Editing a minibinder against valyl-tRNA synthetase

The target was valyl-tRNA synthetase from Bacteroidia.

Target sequence: MIKHIVMFKLIDFPSAEEKLAKMQEIKERLEALKEKIDYLRAIRVDFNVNPVESWDLILTTELDSLEDVARYAAHPDHVAVSKEVIAAVKADRACVDYSF

Starting binder sequence: QLDFESFSSIEEFRPELYRYFRRNRLLRILLENMDEDTFDEIVRAAYSGGRRGLIEILERYFFS

The two are predicted to dock like this:
Amino acid sequence: MIKHIVMFKLIDFPSAEEKLAKMQEIKERLEALKEKIDYLRAIRVDFNVNPVESWDLILTTELDSLEDVARYAAHPDHVAVSKEVIAAVKADRACVDYSF
Amino acid sequence: QLDFESFSSIEEFRPELYRYFRRNRLLRILLENMDEDTFDEIVRAAYSGGRRGLIEILERYFFS
């Protein structure tokens, strides 16, 4: 099994409220993929709560293989979230894929 | 390796980019699972922006 872990830093927002609203939208749209992608074993988005750290949110997914990670990446519902919700506000990305 | 600068039309470029995707295992899996509208967007981005345009759209669409 593969744990696919992604951290995002977001761009600057005019207010903390607008930033949190966008983070909540990202969480909702990504987690909704669980119902649309049958080989996606688990998905959750969590928010950083430590104000001295700069990464804003973490995406945790479980898939059977690295091939399924690539299938997930290309899935039309994932691409829609990525290009419509995340791409305009993403300032940085880090990723680790590990086996368990 | 694909030569992004040797094509005189997007219609000539598209089948060559398609073959380029099929030769690489990761790109082939992406190609087989994306919808055709997404591949057409990638073709346009790579045709107008070359290798940099291809990398940029792959990051925007698939890396989240």
């Amino acid at each position: 099994m593969i744990k696919h872990i992604v951290m995002f830093k977001l761009i600057d927002f005019p207010s903390a409220e607008e930033k949190l609203a966008k983070m909540q939208e990202i969480k909702e749209r990504l987690e909704a993929l669980k119902e649309k992608i049958d080989y996606l074993r688990a998905i959750r988005v969590d928010f950083n709560v430590n104000p001295v750290e700069s990464w804003d949110l973490i995406l945790t997914t479980e898939l059977d293989s690295l091939e399924d990670v690539a299938r997930y990446a290309a899935h039309p519902d994932h691409v829609a979230v990525s290009k419509e919700v995340i791409a305009a506000v993403k300032a940085d990305r880090a990723c680790v894929d590990y086996s368990f | 390796q694909l030569d992004f600068e040797s094509f005189s039309s997007i219609e000539e470029f598209r089948p060559e980019l398609y073959r380029y995707f099929r030769r690489n295992r990761l790109l082939r899996i992406l190609l087989e699972n994306m919808d055709e509208d997404t591949f057409d967007e990638i073709v346009r981005a790579a045709y107008s922006g070359g290798r940099r345009g291809l990398i940029e759209i792959l990051e925007r669409y698939f890396f989240s």

Every structure and binding effect described here was computed, and none was measured.

The effect of the first edit, Phe62Ala, on predicted binding was a large reduction relative to the starting design, which remained the template. Phe62, in the binder's fourth helix, had rested against the target's Ala73, Ala74 and Val79. With alanine there, the binder could not be placed on the target with confidence. A lone methyl group was probably too small to cover this nonpolar patch.

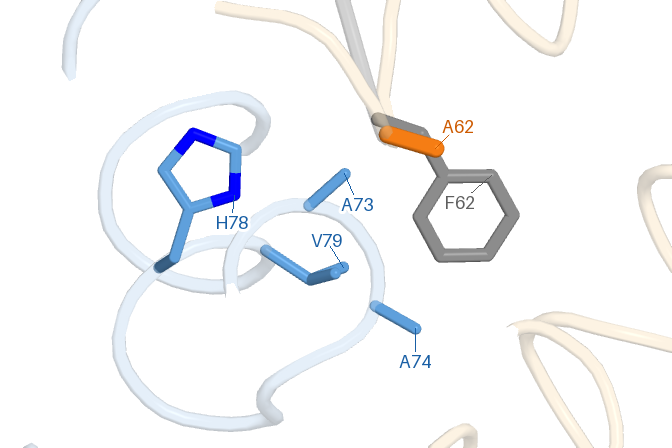
Phe62Ala is shown with the old side chain in gray, the new one in orange, and the target's Ala73, Ala74, His78 and Val79 in blue. Only one of the repeated predictions is pictured each time, with dashes for its possible hydrogen bonds; some don't hold up in repeat predictions, and the text doesn't count them.

The Glu41Tyr mutant was predicted to perform far worse than the template. Glu41, in the binder's third helix, had formed a salt bridge with the target's Lys83, and the mutant had no reliable bound arrangement. Tyrosine is bulky and uncharged, so losing the charge pair was a plausible cause, although trouble fitting the ring could also have contributed.

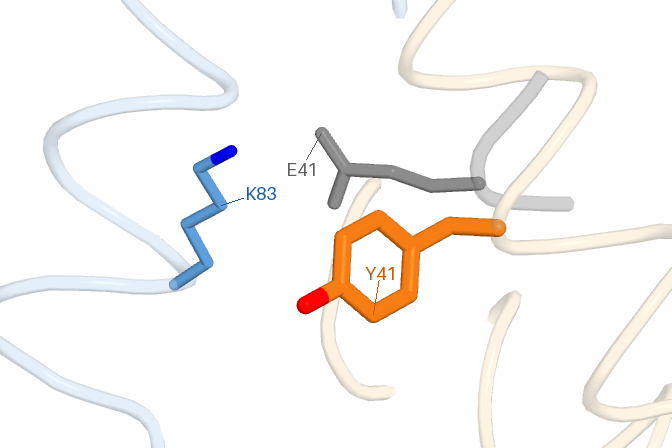
Glu41Tyr is shown with the target's Lys83.

Met34Tyr gave a large loss of predicted affinity. Met34 lay in the loop after the binder's second helix and only grazed the target's Ala74, yet replacing it left the binder's placement uncertain. So faint a contact did not explain the loss. A rigid ring may have fitted poorly where flexible methionine had been comfortable.

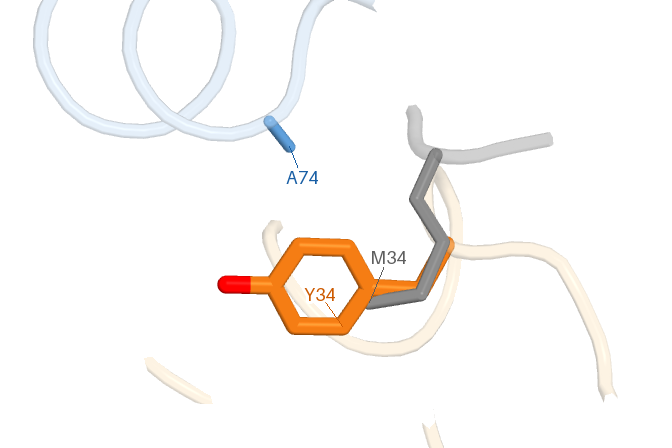
Met34Tyr is shown with the target's Ala74.

With Leu26Glu, the binder's modelled hold on the target was neither tighter nor looser, and the template stayed as it was. At this position in the binder's second helix, leucine and glutamate alike just brushed the target's Ala70. Elsewhere, the binder's Ser64 lost contact with the target's Ile86. The new charge was presumably far enough from the surface to remain in water.

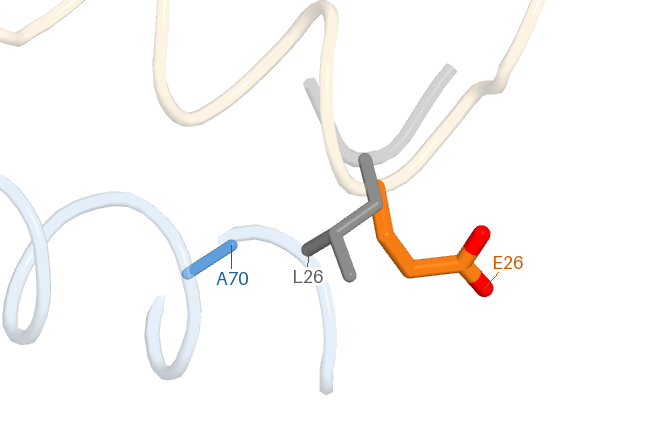
Leu26Glu is shown with the target's Ala70.

Ser64Asn was probably indistinguishable from the template in predicted binding and was not kept. Ser64, the binder's last residue, had touched the target's Phe8, Ser82 and Ile86 and hydrogen-bonded to its His78 and Ser82. Asparagine preserved most of this, including a backbone bond to His78, but traded the side-chain bond to His78 for one to the target's Lys90. The binder's Arg60 also lost a backbone hydrogen bond to the target's Ser82. One small polar residue seemed able to stand in for another.

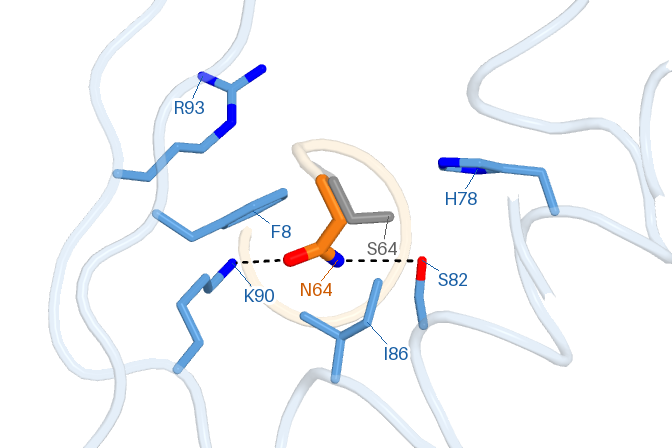
Ser64Asn is shown with the target's Phe8, His78, Ser82, Ile86, Lys90 and Arg93.

Judged against the template, Ile29Lys reduced predicted binding. Ile29, in the binder's second helix, had lain against the target's Glu67, Ala70 and Arg71. Lysine still touched Glu67 and Ala70, but it lost Arg71 and made no salt bridge with Glu67, while the binder's Ser64 lost a hydrogen bond to the target's His78. A positive charge beside Arg71 was probably unwelcome. Charged residues also have hydrocarbon stems, which can make a nonpolar side chain a good neighbor for them.

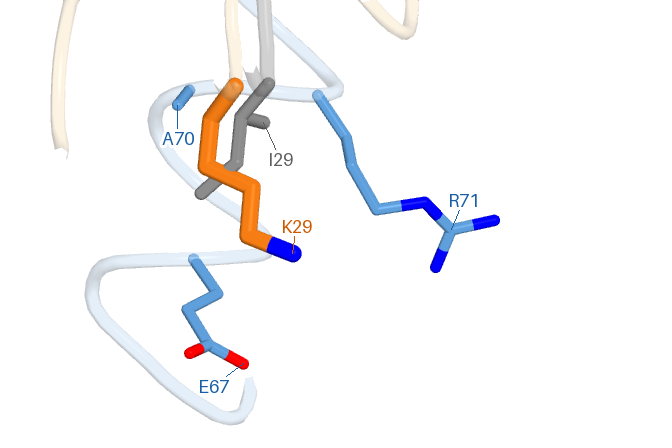
Ile29Lys is shown with the target's Glu67, Ala70 and Arg71.

The Phe62Val mutant performed on a par with the template in the predictions, so phenylalanine stayed. Valine reached the target's Ala73 but no longer its Ala74 or Val79. The binder also lost backbone hydrogen bonds from Arg60 to the target's Ser82 and from Phe63 to the target's Lys90, along with Ser64's contact with the target's Ile86. Read beside the alanine result, this suggested that the position needed some nonpolar bulk but could do without a ring.

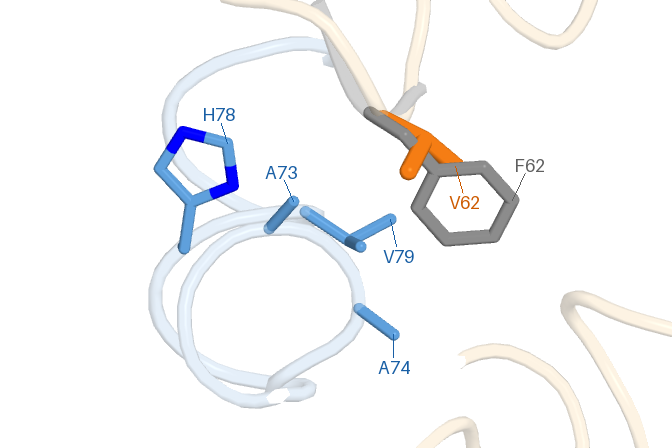
Phe62Val is shown with the target's Ala73, Ala74, His78 and Val79.

Leu30Met brought a gain in predicted affinity, and this mutant became the template. In the binder's second helix, methionine met the same target residues as leucine had, Ala70 and Ala74. The binder's Leu26 now settled against Ala70 as well, while its Ser64 lost contact with the target's Ile86. Alanines make a low, nonpolar surface, and an unbranched, flexible side chain may have let the helix lie more snugly across it.

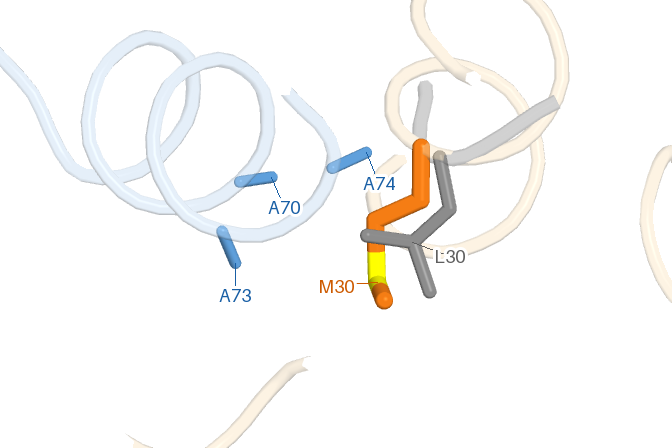
Leu30Met is shown with the target's Ala70, Ala73 and Ala74.

Asp35Thr left the computed hold neither tighter nor looser than that of the new template, and it was not carried forward. Both aspartate and threonine, in the loop after the binder's second helix, leaned on the target's Pro76. A proline ring offers no partner for a charge, which may be why removing one mattered little.

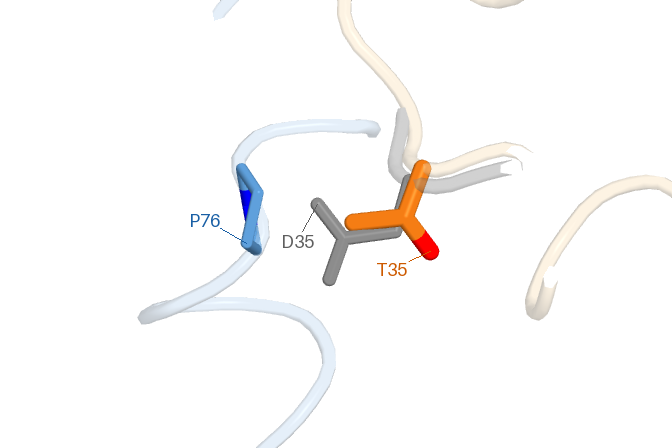
Asp35Thr is shown with the target's Pro76.

Asn33Ile was expected to bind about as well as the template and was set aside. Asn33, at the end of the binder's second helix, had touched the target's Arg71. Isoleucine kept that contact and extended to the target's Ala74 and His75. The wider footprint brought no clear benefit, for reasons the contacts did not reveal.

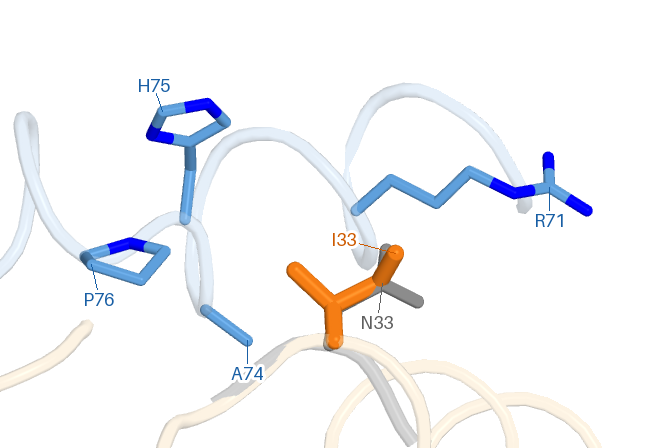
Asn33Ile is shown with the target's Arg71, Ala74, His75 and Pro76.

The effect of Met34Tyr, now made on the template carrying Met30, was a large reduction in predicted binding. Tyrosine pressed against the target's Ala74, which methionine had only skimmed. Contacts also appeared from the binder's Leu26, Asn33 and Arg60 to the target's Leu66, Ala74 and Lys90, respectively. However, the binder's Phe62 came away from the target's Ala73 and Ala74, and its Tyr61 from the target's Val79. The ring seemed to win its place at the expense of the fourth helix, which could also account for the earlier result with this edit.

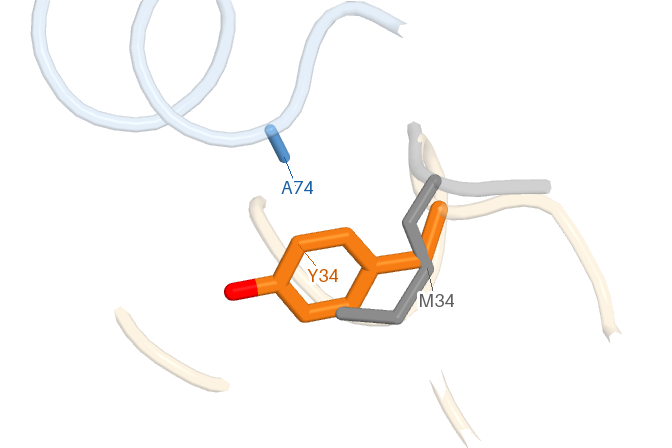
Met34Tyr is shown with the target's Ala74.

The Phe63Gly mutant was predicted to perform better than the template and replaced it, carrying Met30 along. Phe63, in the binder's tail, had lain against the target's Arg93 and made backbone hydrogen bonds to its Lys90 and Arg93. Glycine kept only the backbone bond to Arg93. In exchange, the binder's Glu59 gained a salt bridge with Lys90 and a contact with Arg93, and its Leu26 reached the target's Leu66. Removing the ring and freeing the backbone may have allowed neighboring residues to settle closer.

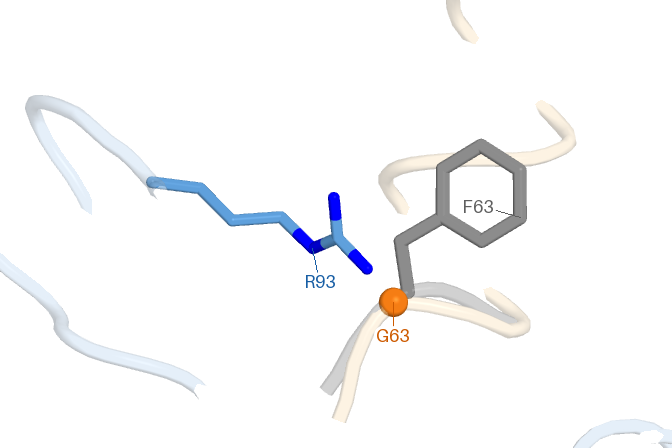
Phe63Gly is shown with the target's Arg93.

Ser64Leu produced a loss of predicted affinity. In this template, the binder's Ser64 made backbone hydrogen bonds to the target's His4, Tyr72 and His78, and side-chain bonds to its His78 and Ser82. Leucine spread across the target's Phe8, Leu30, His78, Val81, Ser82 and Ile86, but gave up the side-chain bonds and the link to Tyr72. The salt bridge from the binder's Glu59 to the target's Lys90 also disappeared. Since asparagine had been tolerated earlier, hydrogen bonding probably mattered more here than nonpolar bulk.

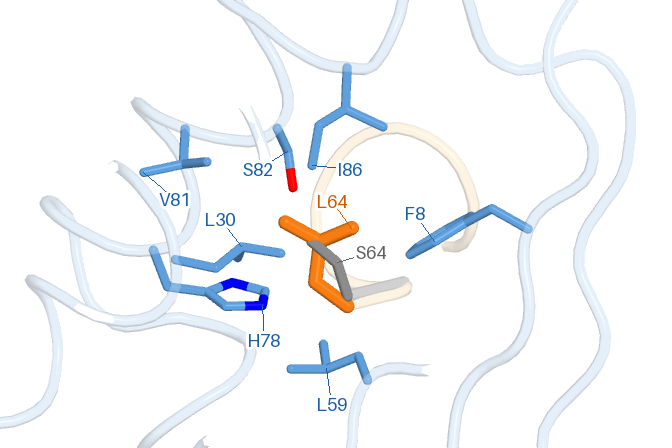
Ser64Leu is shown with the target's Phe8, Leu30, Leu59, His78, Val81, Ser82 and Ile86.

After Ile29Pro, the modelled grip was about the same, and the template was retained. Proline, like isoleucine, contacted the target's Glu67, Ala70 and Arg71. The binder's Asn33 gained hydrogen bonds to the target's Tyr39 and the backbone of Arg71, and its Asp35 picked up contact with the target's Pro76. Against that, the binder's Leu26 left Ala70 and its Glu59 lost the salt bridge. Proline often strains a helix, but unlike lysine it offered an uncharged surface that still met Arg71, which may have been enough.

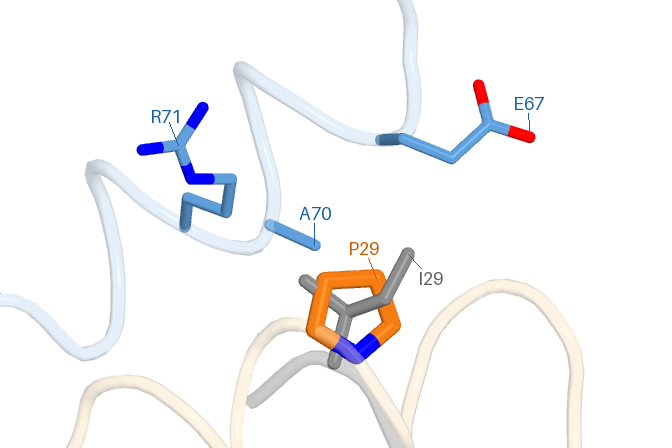
Ile29Pro is shown with the target's Glu67, Ala70 and Arg71.

Arg60Glu was probably no different from the template in computed affinity and was not adopted. Either residue, in the binder's fourth helix, rested on the target's Ala87, suggesting that the contact relied on the side chain's stem more than its charge. The salt bridge between the binder's Glu59 and the target's Lys90 was lost, here too without evident cost.

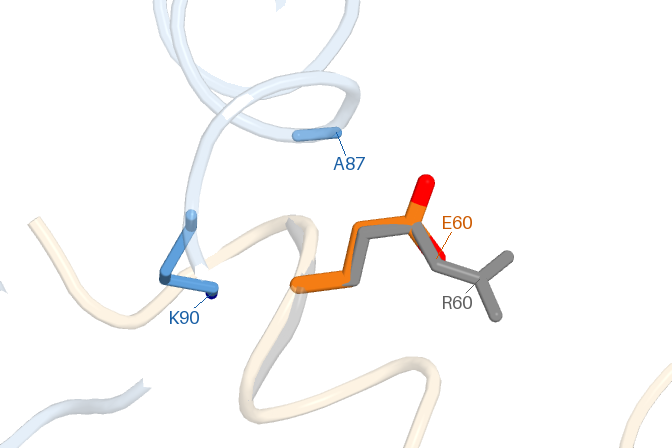
Arg60Glu is shown with the target's Ala87 and Lys90.

The effect of Arg25Asn on predicted binding was neutral, leaving the template unchanged. Arg25, in the binder's second helix, had lain along the target's Glu67 and formed a salt bridge with it. Asparagine made a hydrogen bond to the same residue, apparently an adequate substitute.

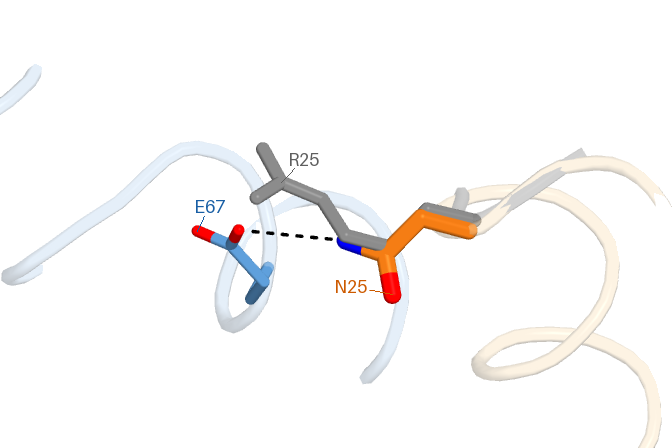
Arg25Asn is shown with the target's Glu67.

The best design overall carried Leu30Met and Phe63Gly. Its interface was modelled with confidence, and it was predicted to bind far better than the starting design.

Final binder sequence: QLDFESFSSIEEFRPELYRYFRRNRLLRIMLENMDEDTFDEIVRAAYSGGRRGLIEILERYFGS

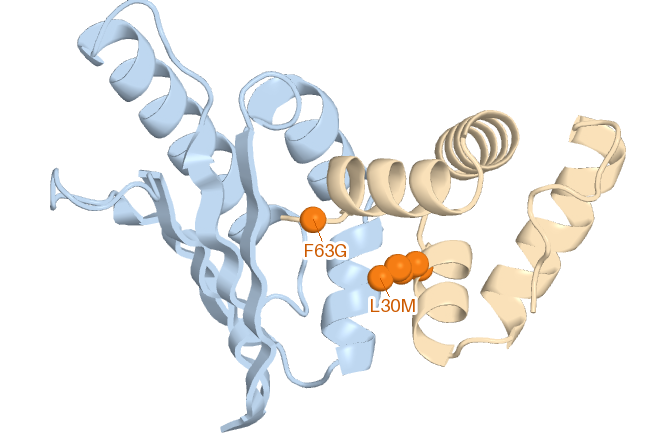
The whole final complex is shown with the target in pale blue, the binder in pale orange, and the edits Leu30Met and Phe63Gly as orange spheres.

Taken together, the predictions favored a binder that covered the target's Ala70, Ala73, Ala74 and Val79 with well-fitting nonpolar side chains. On the binder, that meant methionine over leucine at position 30, phenylalanine or valine at 62, and an uncharged residue such as isoleucine or proline at 29, with the unedited Tyr61 also lying on this surface. Around that patch, they favored glutamate at binder position 41, facing the target's Lys83, and methionine at 34. In the binder's tail, they favored glycine at 63 and a small hydrogen-bonding residue at 64, next to the target's His78 and Ser82. Binder positions 25, 26, 33, 35 and 60 each tolerated the one substitute tried.

The choices predicted to weaken binding were alanine at 62, tyrosine at 34 or 41, lysine at 29 and leucine at 64. Extra contacts from an edited side chain were a poor guide to predicted affinity: neither retained edit reached a new target residue itself, and both were accompanied by new contacts elsewhere on the binder.